# Designing a nanobody against an ArsR-type helix-turn-helix protein

The target is an HTH arsR-type domain-containing protein from Lactobacillaceae: MIMKTEMIDELEQIFKLLGNRTRLKIITLLREHTYNVKELVAALEMEQSAVSHQLKLLREAQLVQTTKRGRTVYYYLADSHILILLDNALIHMDHVRRHEECHD

The starting nanobody, numbered sequentially along its chain, is: EVQLVESGGGVVQPGGSLRLSCAASGSVSSINVMAWYRQAPGKQRELVALINSKGSTASADSVKGRFTISRVNAKDTVYLQMNSLRPEDTALYYCYMFNSSPSTLATYWGQGTLVTVSS

Folding the sequences together gives this model.
């Protein structure tokens, strides 16, 4: 595979978005289940405008998508490749933690 | 090591009530979110209710007015008071806790407690 400059720029932007504690909290919650804005506001203990801003950034980068249930909009992680990326990162973090828990 | 211990499930008739409880054990500093999820046979797991460390709550539309979530921070314990139970509330109910302190980003799940609503 050959990565053109535009693809490198887009990939860089995705990792910059993932490198934020608040957005990682949102993604961690969305990995577990879909959420509407009120549920995310409660879970994150943030103002709704701040949560909505973070969700907009994630949606514009196609890291999250939305669906309606009745009149309520729910957020979820966009596709299986994002979930696979997160799972691999979590597996790596778990290996690091297990090594740190091993005896010296 | 954090372990979640659920209790309070059982068999109840429609219109009845149950109270679920779940306590975290082990070395837990502070827990941001405590929640209850449920999974009925053949269905996806869904959020029932959550409560944050400040006492703010959110609930699924299907349970509003019937279920009340509460927590006791000193005991790291979350409760779900379930009133006016319906057959569609039959499910395995899971306790969930989320810790997002500066040094920890972690999720914890209980084993689940079965609630059966049948006549």
């Amino acid at each position: 595979m050959i990565m053109k400059t535009e693809m490198i720029d887009e990939l860089e932007q995705i990792f910059k978005l993932l490198g934020n504690r608040t957005r990682l909290k949102i993604i961690t919650l969305l990995r577990e289940h879909t959420y509407n804005v009120k549920e995310l506001v409660a879970a994150l203990e943030m103002e709704q405008s701040a949560v909505s801003h973070q969700l907009k950034l994630l949606r514009e980068a196609q890291l999250v998508q939305t669906t309606k249930r009745g009149r309520t909009v729910y957020y979820y992680l966009a596709d299986s490749h994002i979930l696979i990326l997160l799972d691999n990162a979590l597996i790596h973090m778990d290996h690091v933690r297990r090594h740190e828990e091993c005896h010296d | 090591e954090v372990q979640l211990v659920e209790s309070g499930g059982g068999v109840v008739q429609p219109g009845g009530s149950l109270r679920l409880s779940c306590a975290a054990s082990g070395s837990v500093s502070s827990i941001n979110v405590m929640a209850w999820y449920r999974q009925a046979p053949g269905k996806q797991r869904e959020l029932v209710a959550l409560i944050n460390s400040k006492g703010s709550t959110a609930s699924a539309d299907s349970v509003k007015g019937r279920f009340t979530i509460s927590r006791v921070n000193a005991k790291d314990t979350v409760y779900l008071q379930m009133n006016s139970l319906r057959p569609e509330d039959t499910a395995l109910y899971y306790c969930y806790m989320f810790n997002s302190s500066p040094s920890t980003l972690a999720t914890y799940w209980g084993q689940g407690t079965l609630v059966t609503v049948s006549s």

All structures and changes in binding described here are computed predictions, not measurements.

## The CDR loops and the target's helices

The first candidate mutates the nanobody's valine 33 to alanine and tyrosine 96 to arginine, and it greatly underperforms the starting design, our initial template, in silico. Val33 in CDR1 rests against target Ala43, while Tyr96 in CDR3 grazes target Leu29 and Glu32. The candidate has no reliable pose, perhaps because alanine fills less space or arginine is awkward beside a leucine.

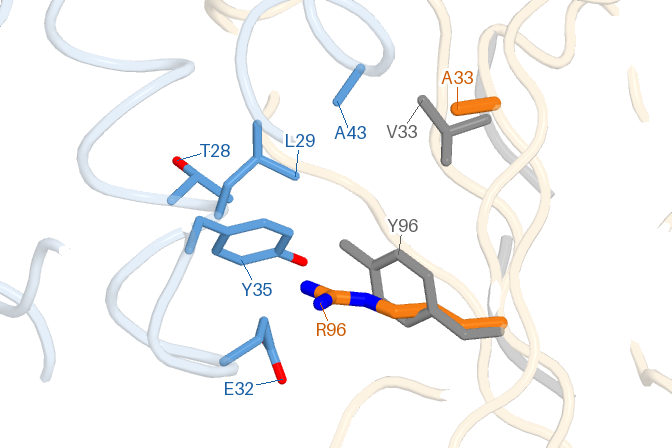
Tyrosine 96 to arginine and valine 33 to alanine, overlaid on the template's pose near target Leu29, Glu32 and Ala43, with old side chains gray, new ones orange and target residues blue. Throughout, dashed lines are the polar contacts of just the one model drawn; the text follows the consensus of the predictions, so the two can differ.

Mutating serine 53 to lysine and leucine 105 to histidine also underperforms badly in silico. Ser53 in CDR2 hydrogen-bonds to target Glu45, and Leu105 in CDR3 brushes target Lys25 and Thr28. Lysine might seem a natural partner for glutamate, but no dependable complex emerges.

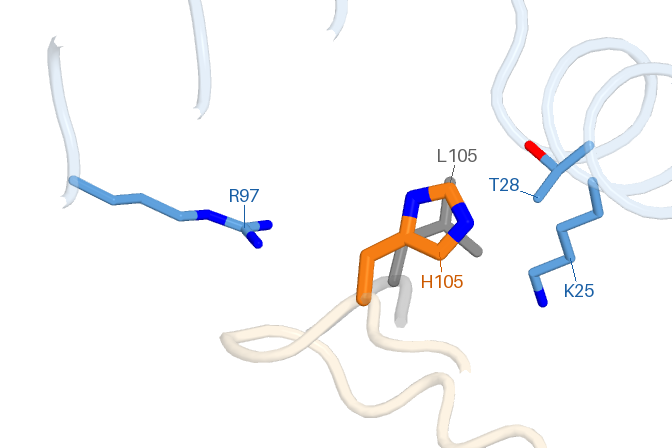
Leucine 105 to histidine, overlaid on the template's pose near target Lys25, Thr28 and Arg97.

With lysine 54 to serine and tyrosine 96 to leucine, the candidate falls far below the template in silico. Lys54 only skims target Glu45, and Tyr96 also makes little contact. These light contacts do not explain why the pose becomes uncertain.

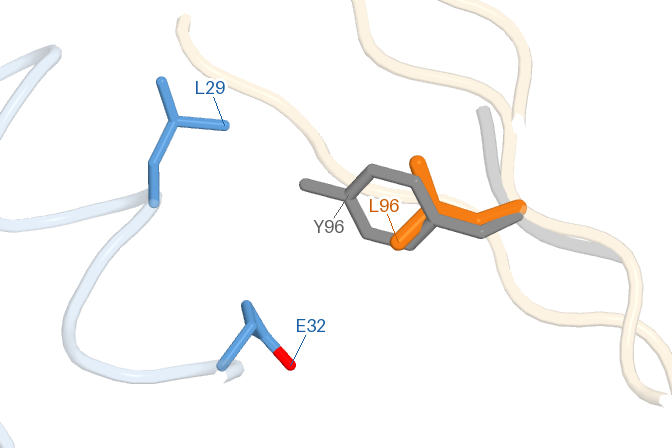
Tyrosine 96 to leucine, overlaid on the template's pose near target Leu29 and Glu32.

Valine 33 to glycine, paired with alanine 58 to valine, underperforms by a wide margin in silico, with no convincing pose. Glycine removes the side chain that meets target Ala43, while valine may crowd the spot where CDR2's Ala58 sits against target Glu39.

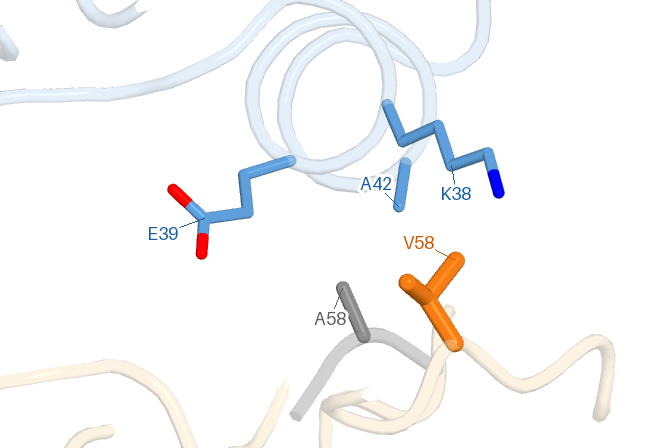
Alanine 58 to valine, near target Lys38, Glu39 and Ala42.

Isoleucine 31 to aspartate, with phenylalanine 98 to leucine, greatly outperforms the template in silico. Ile31 in CDR1 has no steady partner, whereas Asp31 forms a salt bridge with target Lys25, despite lying near the like-charged target Glu45. In CDR3, Phe98 contacts target Thr28 and Leu29, and Leu98 contacts Lys25 and Leu29. Framework Tyr37 also gains packing against target Glu32, although Arg45 loses a hydrogen bond to target His33. Charge pairing and a better hydrophobic fit may both contribute, and the pair becomes the new template.

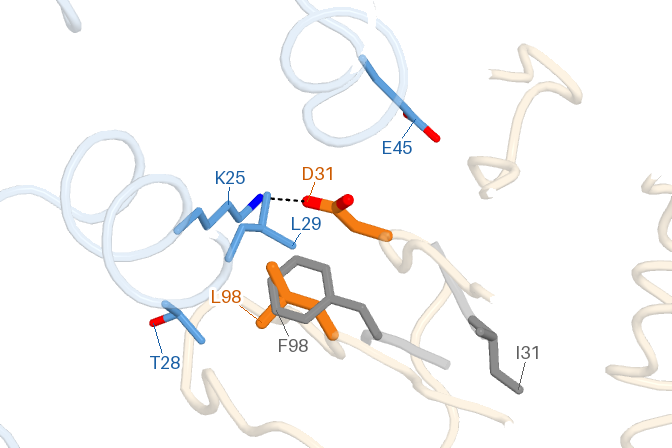
Phenylalanine 98 to leucine and isoleucine 31 to aspartate, near target Lys25, Thr28, Leu29 and Glu45.

## The hydrophobic contacts and their polar rim

Combining serine 56 to lysine with tyrosine 96 to leucine underperforms heavily in silico. Lys56 lies against target Ala42, which serine hardly reaches, and Lys54 gains a salt bridge to target Glu45. Leu96 keeps tyrosine's contact with target Glu32, but Tyr37 loses its own. Added contacts alone do not ensure a better prediction.

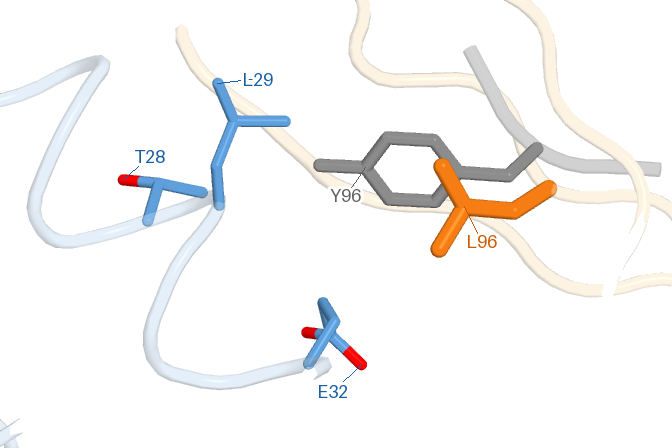
Tyrosine 96 to leucine, near target Thr28, Leu29 and Glu32.

The next candidate, leucine 50 to threonine and leucine 98 to isoleucine, trails far behind in silico and has no settled pose. Leu50 in CDR2 spans target Tyr35, Glu39, Ala42 and Ala43, a largely nonpolar patch that may not accommodate threonine's hydroxyl. Isoleucine branches closer to the backbone than leucine and may fit differently against target Lys25 and Leu29.

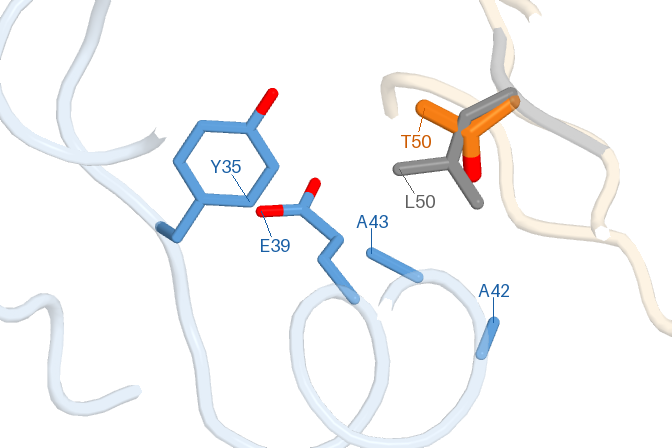
Leucine 50 to threonine, overlaid on the template's pose near target Tyr35, Glu39, Ala42 and Ala43.

Valine 33 to lysine and serine 101 to glycine together underperform sharply in silico, leaving the pose unresolved. Lysine puts a long, charged chain where valine meets target Ala43. Ser101 hydrogen-bonds to target Arg21 through its backbone, which glycine could also do, though it might loosen CDR3.

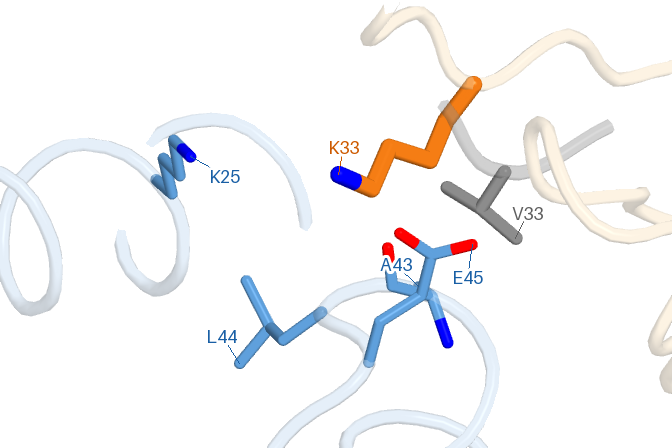
Valine 33 to lysine, near target Lys25, Ala43, Leu44 and Glu45.

Mutating leucine 50 to tryptophan and threonine 107 to histidine gives a much weaker candidate in silico, with no trustworthy pose. Thr107 in CDR3 scarcely reaches target Thr28. Leu50 is already closely surrounded, so tryptophan's double ring may be too large.

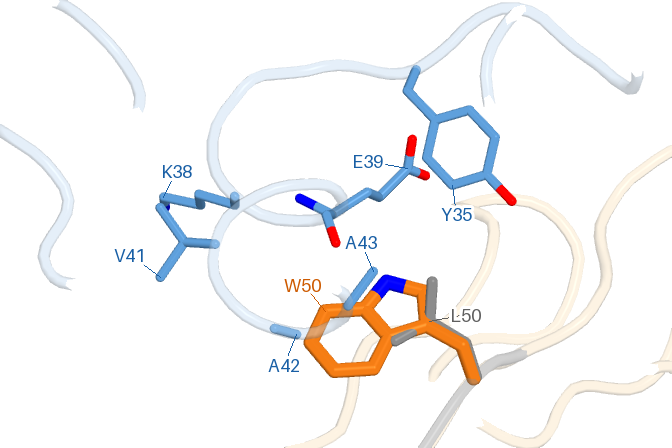
Leucine 50 to tryptophan, overlaid on the template's pose near target Tyr35, Glu39, Ala42 and Ala43.

Serine 100 to phenylalanine, with threonine 107 to histidine, substantially underperforms in silico. Ser100 in CDR3 hydrogen-bonds to target Arg21 and Lys25, whereas Phe100 bonds only to Arg21, through its backbone, and leans on Lys25. His107 gains a hydrogen bond to target Glu32, but Tyr37 loses its packing there and Leu98 loses target Lys25. A small polar residue may suit these basic neighbors better than a ring.

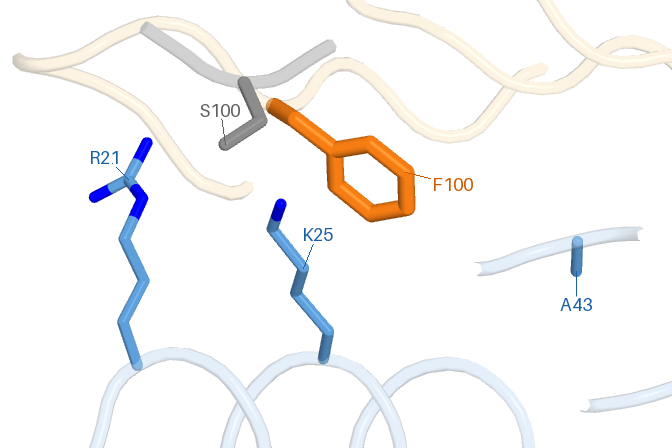
Serine 100 to phenylalanine, near target Arg21, Lys25 and Ala43.

For leucine 50 to histidine and leucine 98 to phenylalanine, the result is a steep drop in silico and an uncertain pose. Histidine brings a polar ring to the patch around target Tyr35, while phenylalanine reverses an earlier mutation beside target Leu29. The starting design docks with Phe98, which casts some suspicion on His50.

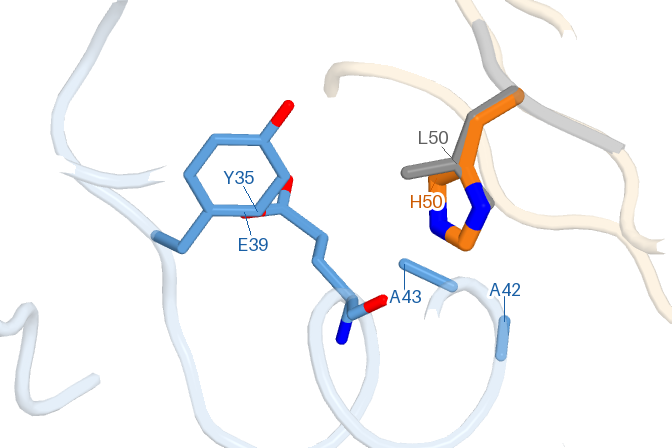
Leucine 50 to histidine, overlaid on the template's pose near target Tyr35, Glu39, Ala42 and Ala43.

## CDR3 and the helix bearing target Lys25

Tyrosine 96 to threonine plus leucine 105 to proline underperforms severely in silico, without a credible pose. Threonine lacks the ring that meets target Glu32. Leu105 now lies against target Leu24 and Lys25, and proline would shorten that reach while constraining the loop.

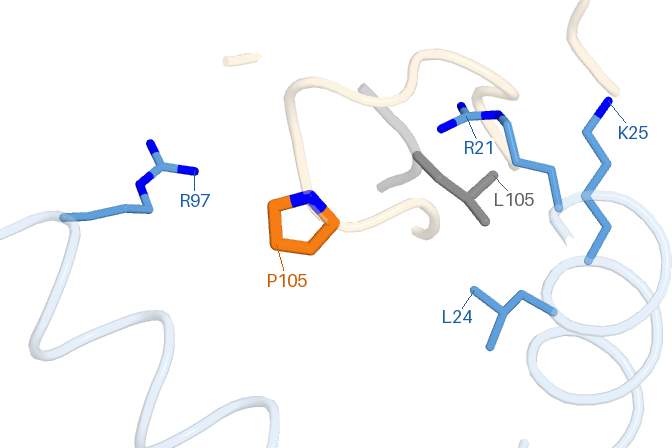
Leucine 105 to proline, overlaid on the template's pose near target Arg21, Leu24 and Lys25.

A candidate with asparagine 32 to aspartate and tyrosine 96 to leucine lands far below the template in silico. Asn32 in CDR1 grazes target Glu45, while Asp32 has no steady contact, possibly because like charges repel. Leu96 still touches target Glu32, and Thr107 and Trp109 gain hydrogen bonds to it, but Tyr37 again loses its contact there.

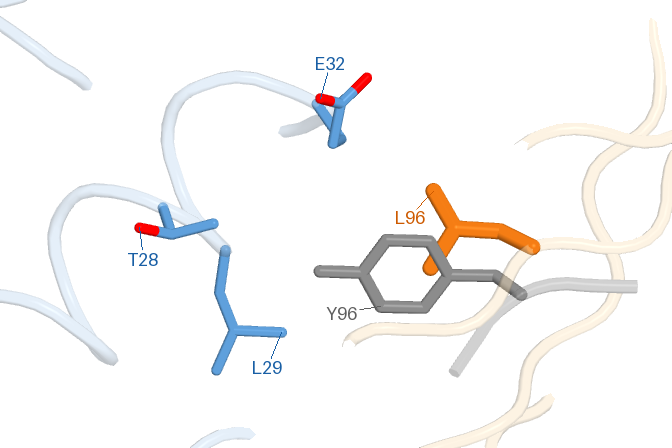
Tyrosine 96 to leucine, near target Thr28, Leu29 and Glu32.

Mutating valine 33 to tyrosine and leucine 105 to valine greatly underperforms in silico and yields no reliable pose. Tyrosine may be too bulky beside target Ala43, and valine too short to reach target Leu24 and Lys25.

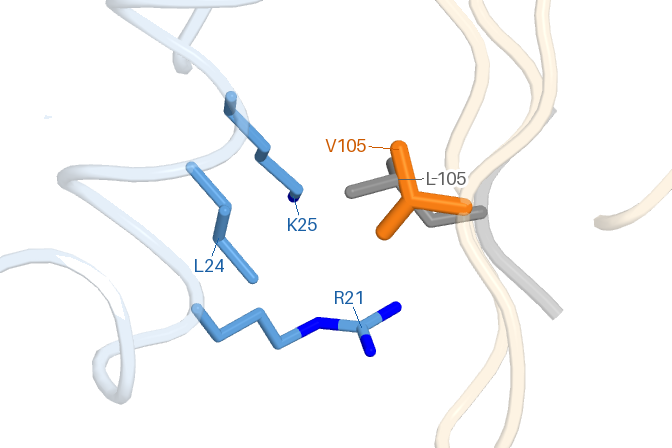
Leucine 105 to valine, near target Arg21, Leu24 and Lys25.

Aspartate 31 to threonine, with tyrosine 96 to serine, fares far worse in silico. The salt bridge to target Lys25 dwindles to a faint touch, and both position 96 and Tyr37 lose contact with target Glu32. Either loss could account for the decline.

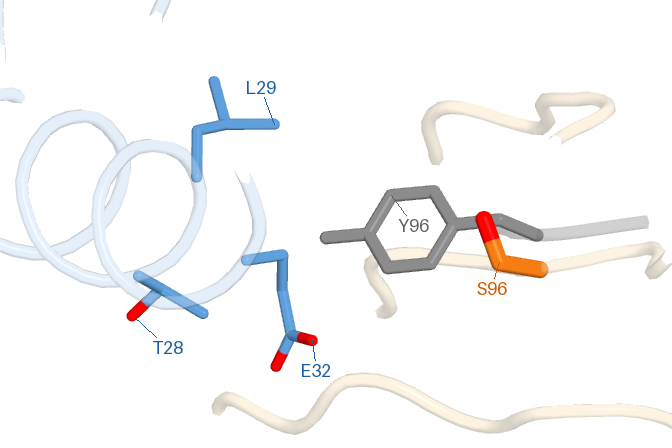
Tyrosine 96 to serine, near target Thr28, Leu29 and Glu32.

With threonine 57 to serine and leucine 105 to phenylalanine, the candidate outperforms the template in silico. Position 57 in CDR2 only brushes target Ala42, before and after. Phe105 keeps target Leu24 and Lys25 and adds Thr28, while framework Asp61 gains a hydrogen bond to target Tyr74. The ring plausibly covers more of the helix, though neither mutation is tested alone. Both carry into the template.

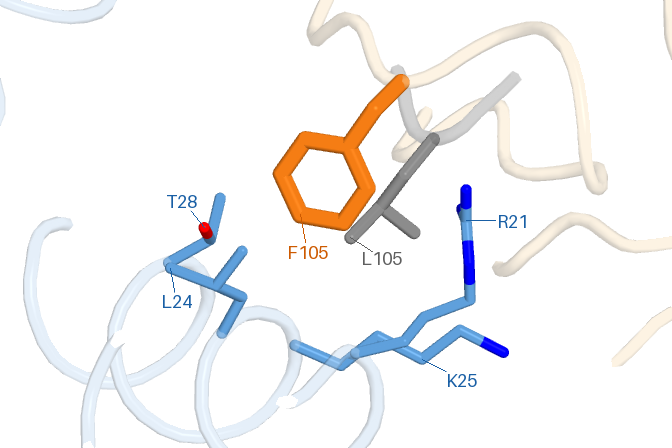
Leucine 105 to phenylalanine, near target Arg21, Leu24, Lys25 and Thr28.

## CDR2 beside target Ala42 and Glu45

Asparagine 52 to glutamate and phenylalanine 105 to arginine underperform by a large margin in silico, and the pose is undetermined. Asn52 hydrogen-bonds to the backbone of target Ala42 and rests against Glu45. Both mutations risk repulsion, placing glutamate near target Glu45 and arginine near target Lys25.

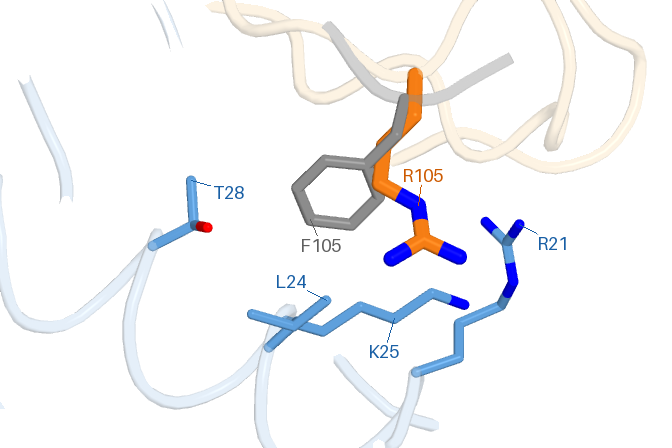
Phenylalanine 105 to arginine, overlaid on the template's pose near target Arg21, Leu24, Lys25 and Thr28.

Leucine 50 to valine, with asparagine 52 to glycine, outperforms the template in silico, and both are kept. Val50 retains target Tyr35, Glu39 and Ala43 but gives up Ala42, which now forms a backbone-to-backbone hydrogen bond with Gly52. Gly55 and Ser56 gain backbone hydrogen bonds to target Glu45, although Pro102 loses one to target Arg21. The smaller side chains may let CDR2 settle closer to the target.

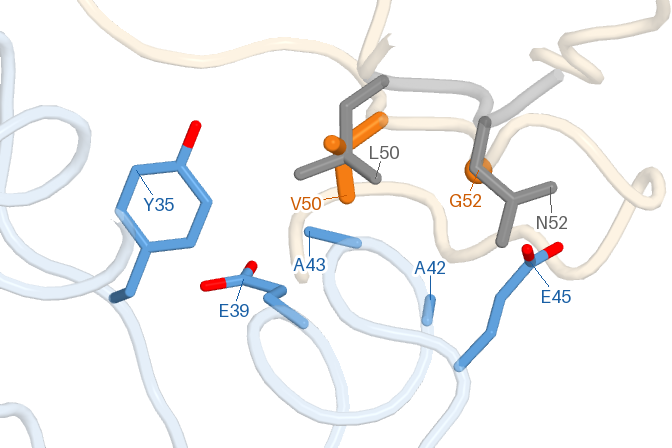
Leucine 50 to valine and asparagine 52 to glycine, near target Tyr35, Glu39, Ala42, Ala43 and Glu45.

## The interface as a whole

This last template is the best design overall, with a confidently modelled interface, and it greatly outperforms the start in silico. It carries Asp31, Val50, Gly52, Ser57, Leu98 and Phe105: EVQLVESGGGVVQPGGSLRLSCAASGSVSSDNVMAWYRQAPGKQRELVAVIGSKGSSASADSVKGRFTISRVNAKDTVYLQMNSLRPEDTALYYCYMLNSSPSTFATYWGQGTLVTVSS

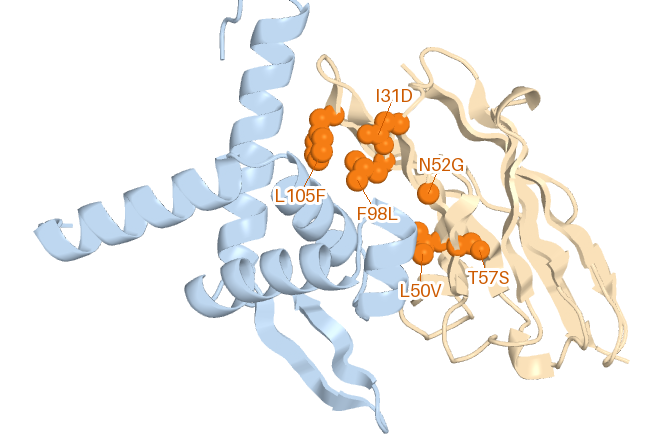
The final complex, with the target pale blue, the nanobody pale orange and side chains that differ from the start as orange spheres.

Because the mutations come in pairs, preferences at single positions remain inferences. Along the helix from target Arg21 to Glu32, the predictions favor an acidic residue at nanobody position 31 to pair with target Lys25, leucine at 98 and phenylalanine at 105 for hydrophobic packing, and a small hydrogen-bonding residue at 100. They also favor keeping Tyr96 and the framework aromatics Tyr37 and Trp109 around target Glu32.

On the patch from target Tyr35 to Glu45, the predictions favor compact nonpolar side chains: Val33, Val50 and Ala58, supported by framework Leu47. Alongside Val50, they favor glycine at 52, with the CDR2 backbone and Ser53 supplying hydrogen bonds to target Ala42 and Glu45.

The changes to avoid, as modelled, are replacing Val33 or Tyr96, putting polar or bulky residues at 50, putting short or polar ones at 105, and pressing acidic side chains directly against target Glu45.